# Fitting a nanobody to an acyl carrier protein

The surface covered by this nanobody was a patchwork of helices and loops on the acyl carrier protein of Prochlorococcus marinus. It included a cluster of hydrophobic side chains, a polar edge of asparagine and glutamine, several acidic residues and a stretch of accessible backbone.

The target sequence: MSQDATLEKVRSIVSEQLSVDAGEVKLESNFQNDLGADSLDTVELVMALEEAFDIEIPDEAAEGIATVGDAVKYIEDKQG

The starting nanobody (VHH): EVQLLESGGGEVQPGGSLRLSCAASGFTFSSYTMSWYRQAPGKQREWVSTIGAYGGTAYAESVKGRFTISRDNAKNTLYLQMSSLRAEDTAVYYCAKLNGFFGGVGEEDVDYWGQGTLVTVKP

Structure prediction before any mutation:
């Protein structure tokens, strides 16, 4: 899946899970600081991403994911 | 043991540039989110920038377009390239190793702090 396609799918999931406009979800967006996710939101977001992309995001990987761009890159690496 | 050692601070004229470095040891540098914070005299420490393990970057609004965070995982080193410096950028800058889950950048998400390096922007 191309980076643009992965980003669009991630953007849709994030917008829905965090109740933010899709236009606010950018590669440089920080999930908590910029998009308002709390700790429960981040757990639910991880689960939604795992399901949508059929991947695993263990806690160790999640600790390295700060921005939407990190998530997109991680997902692409796991699918490719 | 985890160690974070900042360097590159100094005095600079307004509009000038500095590059800060943070040498990291005692953990798998490439696996963790790293951040820069700063604390001006008499103020609370504030977040400046974050870089994730997968290359994602984020910046505080006050520094966007002027500061660039980067990392060299082969050298276990975090960088902050600062340009167009202003008087309000004067602060002690701290390197931080985060344990934040999916973008945690609050101080409660900081696992280890560096000692800090002073940046002074003089008129």

All structures and binding changes here were computed, not measured. Residues are numbered sequentially along each chain, without an antibody scheme. Each mutant was made from the best design up to that point, called the working design, and the replacements fell in the nanobody's binding loops, CDR1, CDR2 and CDR3.

1. Tyr32Ser+Phe101Tyr changed two aromatics. In CDR1, Tyr32 had grazed the target's Glu63; in CDR3, Phe101 had rested against target Val43, Asp59 and Ala62, with a backbone hydrogen bond to Gln32. The variant was a keeper, predicted to bind slightly better, and became the working design. Ser32 made no lasting contact, and Tyr101 kept the old partners except Val43, so the contacts did not explain the gain.

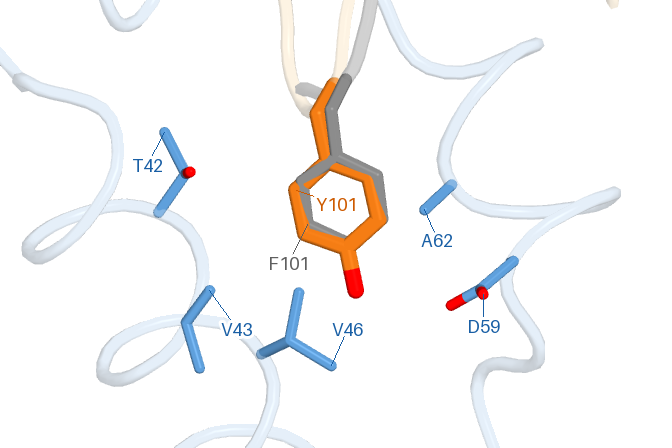
Phe101Tyr, with the old side chain in gray, the new one in orange and target residues including Val43, Asp59 and Ala62 in blue. In every panel, a dashed line is a polar contact in that particular model; the discussion ignores those that don't recur across predictions.

2. Tyr54Lys+Gly56Thr+Val105Lys spanned CDR2 and CDR3. Tyr54 had lain against target Gly64, Ile65, Asp70, Lys73 and Tyr74, and its backbone, like that of Gly56, had hydrogen-bonded to Asp70. Val105 had touched target Asn33. Predicted binding was greatly diminished, and the mutant was discarded. Its placement on the target was too uncertain to interpret. Losing a broad ring or a flexible glycine may have disrupted CDR2, but no single replacement could be blamed.

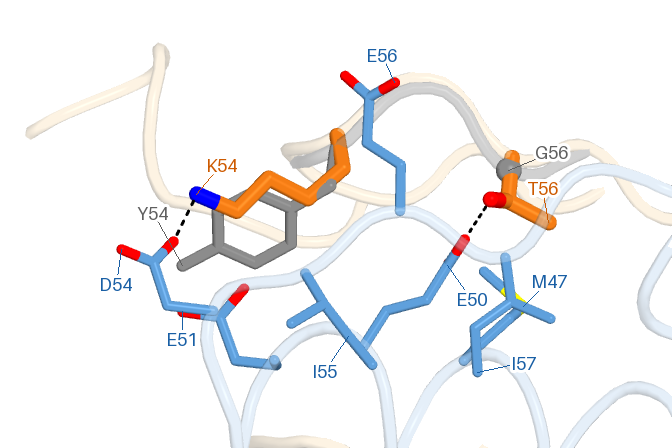
Tyr54Lys+Gly56Thr, with the old binder laid onto the new pose and target residues including Met47, Glu50, Asp54 and Glu56.

3. Gly56Tyr+Gly103Leu put side chains on two glycines. Gly56 had bonded through its backbone to target Asp70, and Gly103, in CDR3, to target Asn30 and Ile65. The change hurt predicted binding badly and was rejected. Again, no reliable arrangement of the complex emerged. Both this mutant and the previous one had replaced Gly56, suggesting that CDR2 needed glycine's small size or backbone freedom there.

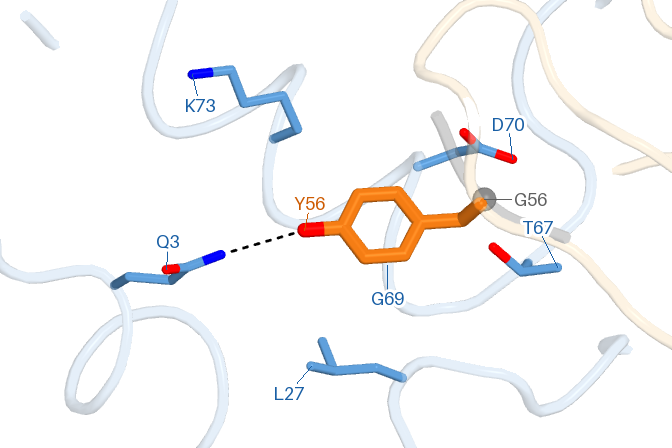
Gly56Tyr, shown with target residues including Thr67, Gly69, Asp70 and Lys73.

4. Ala53Thr+Ala58Thr+Tyr101Lys added two hydroxyls to CDR2 and a positive charge to CDR3. Ala53 had packed and hydrogen-bonded against target Gly64, Ala58 had brushed target Glu28 and Thr67, and Tyr101 had contacted target Gln32, Asp59 and Ala62. This binder was a comparable hit in the predictions, so the working design stayed. Thr53 added a hydrogen bond to Gly64, Thr58 made one to target Asn30, and Lys101 formed a salt bridge with Asp59. Losses elsewhere, including the binder's Gly103 bond to Asn30, may have offset these additions.

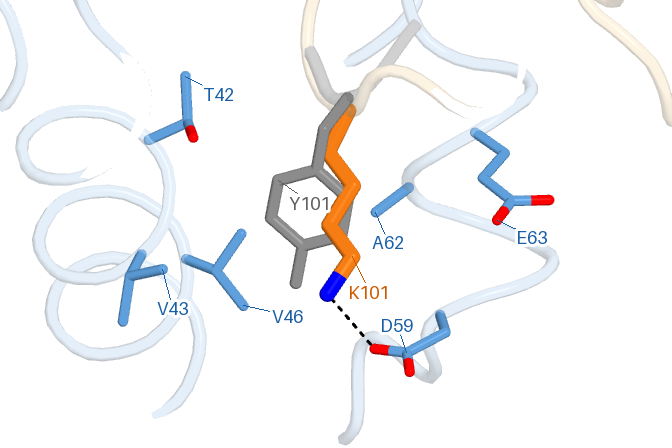
Tyr101Lys, shown with target residues including Val43, Asp59, Ala62 and Glu63.

5. Tyr101Phe+Phe102Leu altered neighbors in CDR3. Tyr101 had leaned on target Asp59 and Ala62, while Phe102 had reached into the target's hydrophobic cluster of Phe31, Thr42, Leu45, Val46, Leu49, Ala62 and Ile65. After these replacements, computed affinity was about the same, and they were not adopted. The loop had shifted: Phe101 took over much of the cluster, leaving Leu102 with Phe31 and Thr42. One ring apparently compensated for the other.

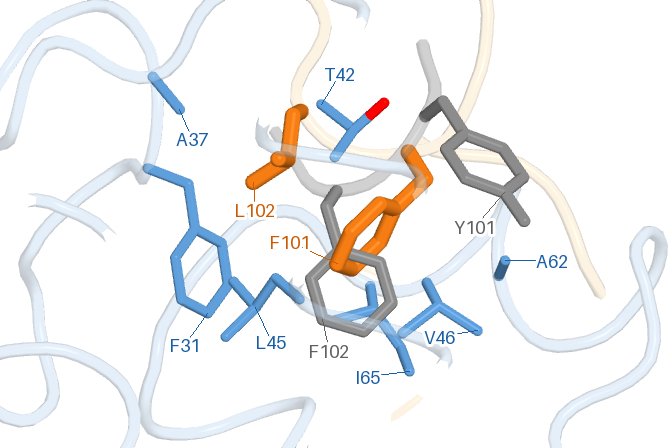
Tyr101Phe+Phe102Leu, shown with target residues including Phe31, Thr42, Val46 and Ile65.

6. Ala58Ser+Gly103Leu replaced the alanine near target Glu28 and Thr67 and the glycine bonded to target Asn30 and Ile65. The variant brought no clear predicted gain or loss and was set aside. Ser58 hydrogen-bonded to Asn30, while the Leu103 backbone bonded to target Gln32 instead of the former partners. Leucine was therefore tolerable here, at least alongside Ser58, which strengthened the suspicion of Gly56Tyr in mutant 3.

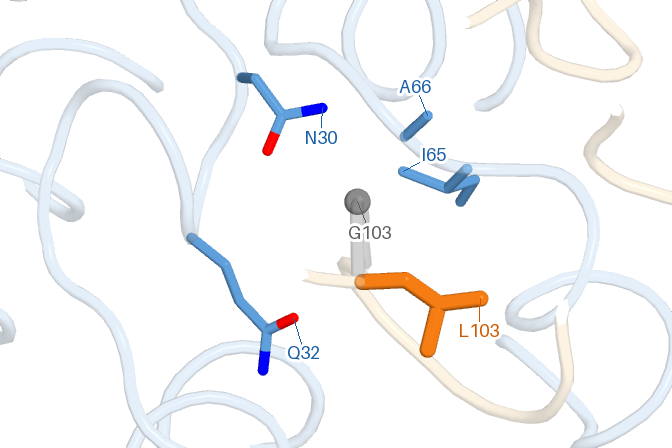
Gly103Leu, shown with target Asn30, Gln32, Ile65 and Ala66.

7. Leu98Ile+Asn99Gly+Phe102Leu lay entirely in CDR3. Leu98 had made no consistent contact, Asn99 had skimmed target Glu63, and Phe102 had occupied the hydrophobic cluster. Modelled binding was enhanced, and all three replacements entered the working design. Leu102 retained most of the cluster and hydrogen-bonded, backbone to backbone, with target Ile65 as well as Ala62. The binder's framework Trp47 also met target Asn33. Ile98 and Gly99 only grazed Glu63, so any contribution from them probably came through loop shape.

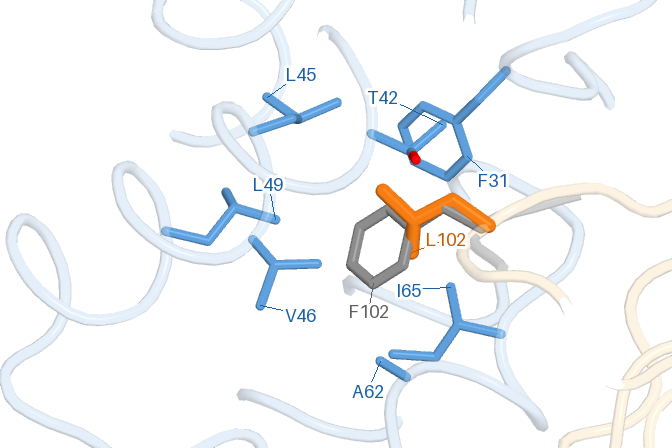
Phe102Leu, shown with target residues including Phe31, Leu45, Val46, Ala62 and Ile65.

8. Tyr101Phe removed a single hydroxyl. In the updated working design, Tyr101 had covered target Val43, Asp59, Ala62 and Glu63, with a side-chain hydrogen bond to Asp59. The change was roughly neutral for predicted binding, and tyrosine stayed. Phe101 lost that bond and the Val43 contact but kept the other packing, suggesting that the hydroxyl added little on balance.

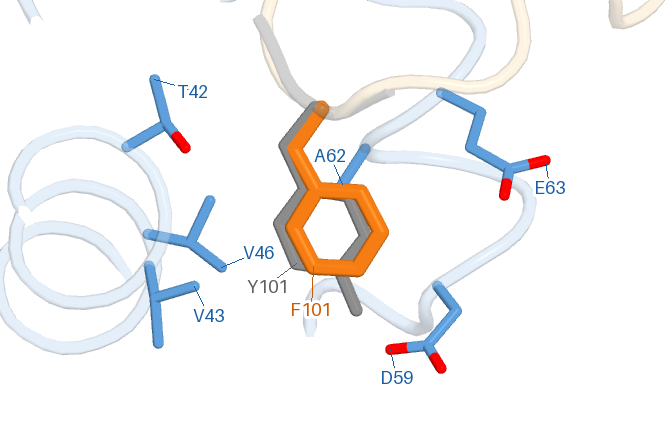
Tyr101Phe, shown with target residues including Val43, Asp59 and Ala62.

9. Leu102Phe+Gly104Ala+Val105Ile enlarged three CDR3 residues. Leu102 had sat in the hydrophobic cluster, Gly104 had brushed target Gln32, and Val105 had rested on target Asn33. This binder was predicted to be comparable to the working design and was not retained. Phe102 reached target Leu49 but lacked leucine's backbone bonds, while Ile105 gained contacts with target Asn30 and Gln32. Extra packing may have been traded against backbone fit.

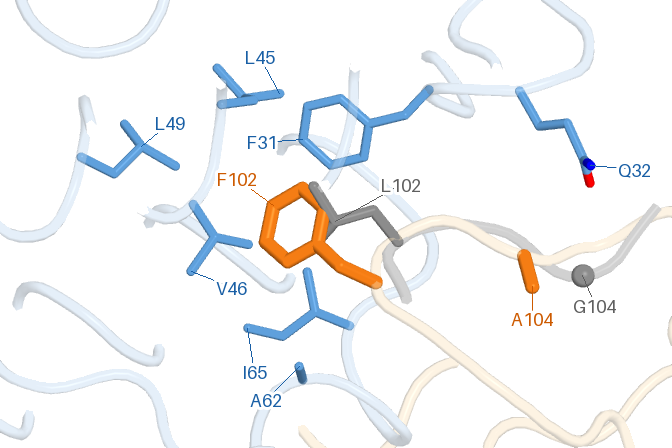
Leu102Phe+Gly104Ala, shown with target residues including Phe31, Gln32, Leu49 and Ile65.

10. Tyr101Phe+Val105Thr removed the hydroxyl bonded to target Asp59 and added one where valine had touched target Asn33. Afterward, expected affinity was essentially unchanged, and the working design stood. Phe101 preserved the ring's packing, whereas Thr105 only skimmed the polar edge. A new hydrogen bond from binder Tyr54 to target Asp77 may have helped compensate.

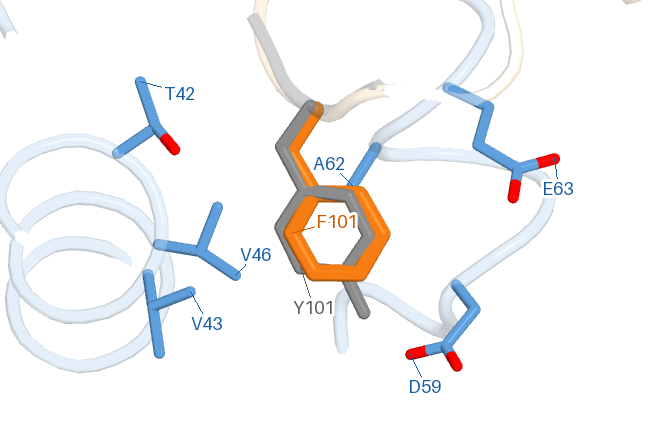
Tyr101Phe, shown with target residues including Val43, Asp59 and Glu63.

11. Ile98Leu+Tyr101Phe restored two starting residues. Ile98 had made only glancing contact with target Glu63, while Tyr101 had packed and hydrogen-bonded against target Asp59. The variant was one to drop, predicted to bind worse. Leu98 still grazed Glu63 and Phe101 kept most of its packing, but binder Val105 left target Asn33, and binder Asp111 came close to the similarly charged Glu63. Since Tyr101Phe alone had been neutral, Ile98Leu was the likelier cause, perhaps because isoleucine's branch near the backbone had helped position the loop.

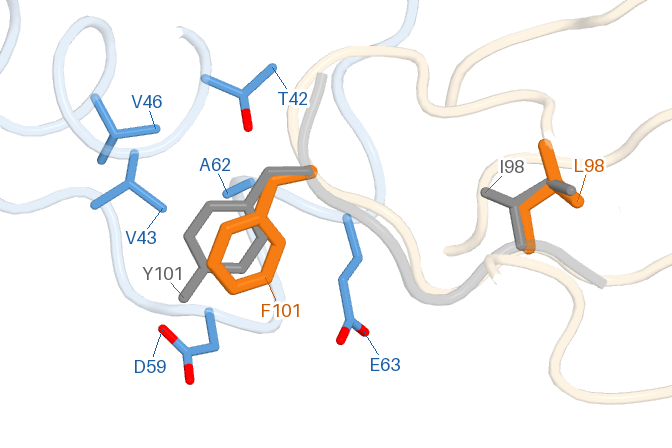
Ile98Leu+Tyr101Phe, shown with target residues including Asp59, Ala62 and Glu63.

12. Val105Ile added one carbon to the CDR3 side chain that had rested on target Asn33. Examined alone, it enhanced predicted binding and joined the working design. Ile105 packed against both target Gln32 and Asn33 and made a backbone hydrogen bond to Gln32, although binder Tyr101 lost its own. The longer side chain probably fitted this edge more fully, since even polar residues offer carbon surfaces for packing.

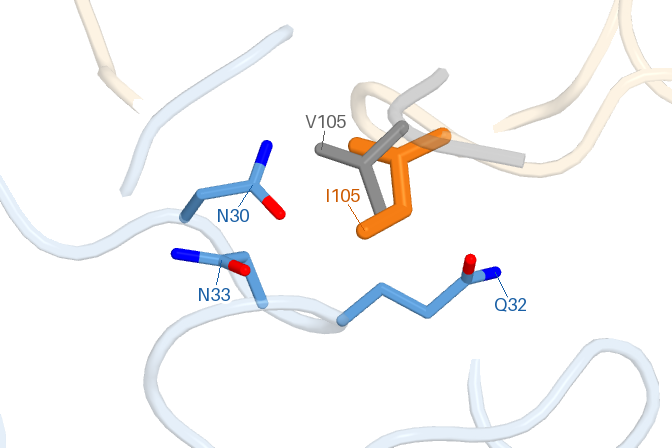
Val105Ile, shown with target Asn30, Gln32 and Asn33.

13. Ser31Thr+Tyr54Phe involved CDR1 and CDR2. Ser31 had hydrogen-bonded to target Glu60, and Tyr54 had lain against target Asp70, Lys73 and Tyr74. The change was about neutral for computed binding and was not carried forward. Thr31 kept the Glu60 bond, and Phe54 kept the packing while adding a backbone bond to Lys73. Both replacements apparently preserved the useful chemistry: a hydroxyl at one site and a ring at the other.

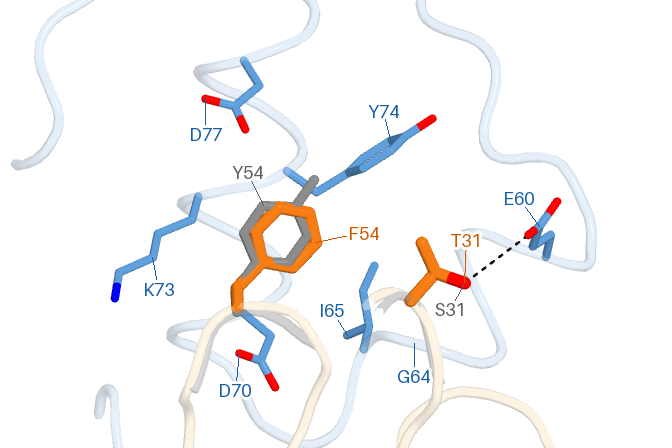
Ser31Thr+Tyr54Phe, shown with target residues including Glu60, Asp70, Lys73 and Tyr74.

14. Gly100Lys+Ile105Thr made CDR3 more polar. Gly100 had lightly touched target Ala62 and Glu63, and Ile105 had covered target Gln32 and Asn33. This binder was a far weaker predicted hit than the working design and was discarded. Lys100 hydrogen-bonded to Gln32 and Thr105 to Asn33, but the isoleucine's packing vanished. Binder Trp47 also left Asn33, and Tyr101 lost its contact with target Val43 and its bond to Asp59. Threonine had been tolerated in mutant 10, so lysine may have distorted the loop, compounding the loss of isoleucine.

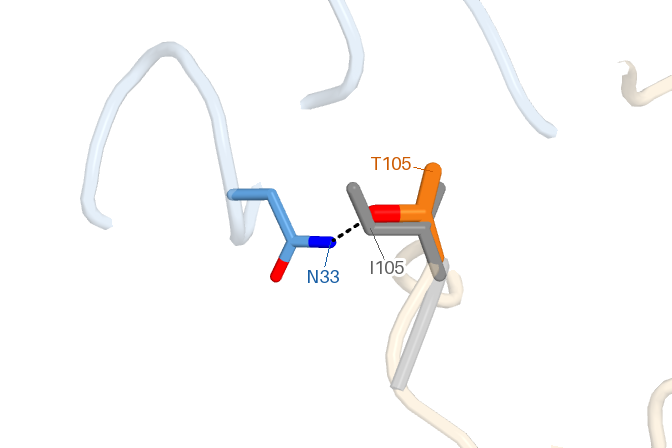
Ile105Thr, with the old binder laid onto the new pose and target Asn33 drawn.

The best design overall was mutant 12, carrying Tyr32Ser+Leu98Ile+Asn99Gly+Phe101Tyr+Phe102Leu+Val105Ile. It was predicted to bind far better than the starting nanobody, with moderate confidence in the modelled interface.

Its sequence: EVQLLESGGGEVQPGGSLRLSCAASGFTFSSSTMSWYRQAPGKQREWVSTIGAYGGTAYAESVKGRFTISRDNAKNTLYLQMSSLRAEDTAVYYCAKIGGYLGGIGEEDVDYWGQGTLVTVKP

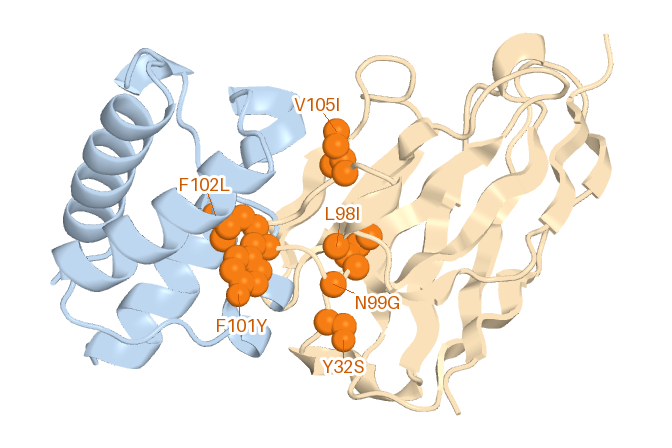
The whole final complex, with the target in pale blue, the binder in pale orange and side chains that differ from the start as orange spheres.

Against this target, the predictions favored a CDR3 that combined hydrophobic packing with backbone hydrogen bonds. Binder position 102 occupied the cluster around target Phe31, Val46 and Ile65, where leucine or phenylalanine served. Position 101 lay over target Asp59 and Ala62 and accepted tyrosine, phenylalanine or, in one combination, lysine. Isoleucine at 105, against target Gln32 and Asn33, was the only gain traced to a lone replacement. Isoleucine also appeared preferable to leucine at 98, despite scarcely meeting the target.

In the other loops, the favored designs kept a small hydroxyl-bearing residue at 31 for target Glu60, Thr33 and Ala53 for the target backbone around Gly64, an aromatic ring at 54 against target Lys73 and Tyr74, and glycines at 55 and 56 bonded to target Asp70. The predictions argued against enlarging binder Gly56 or placing lysine at 54, 100 or 105, although these were tested only in combinations. Extra polar contacts did not reliably improve predicted binding when existing packing and backbone bonds were lost along the way.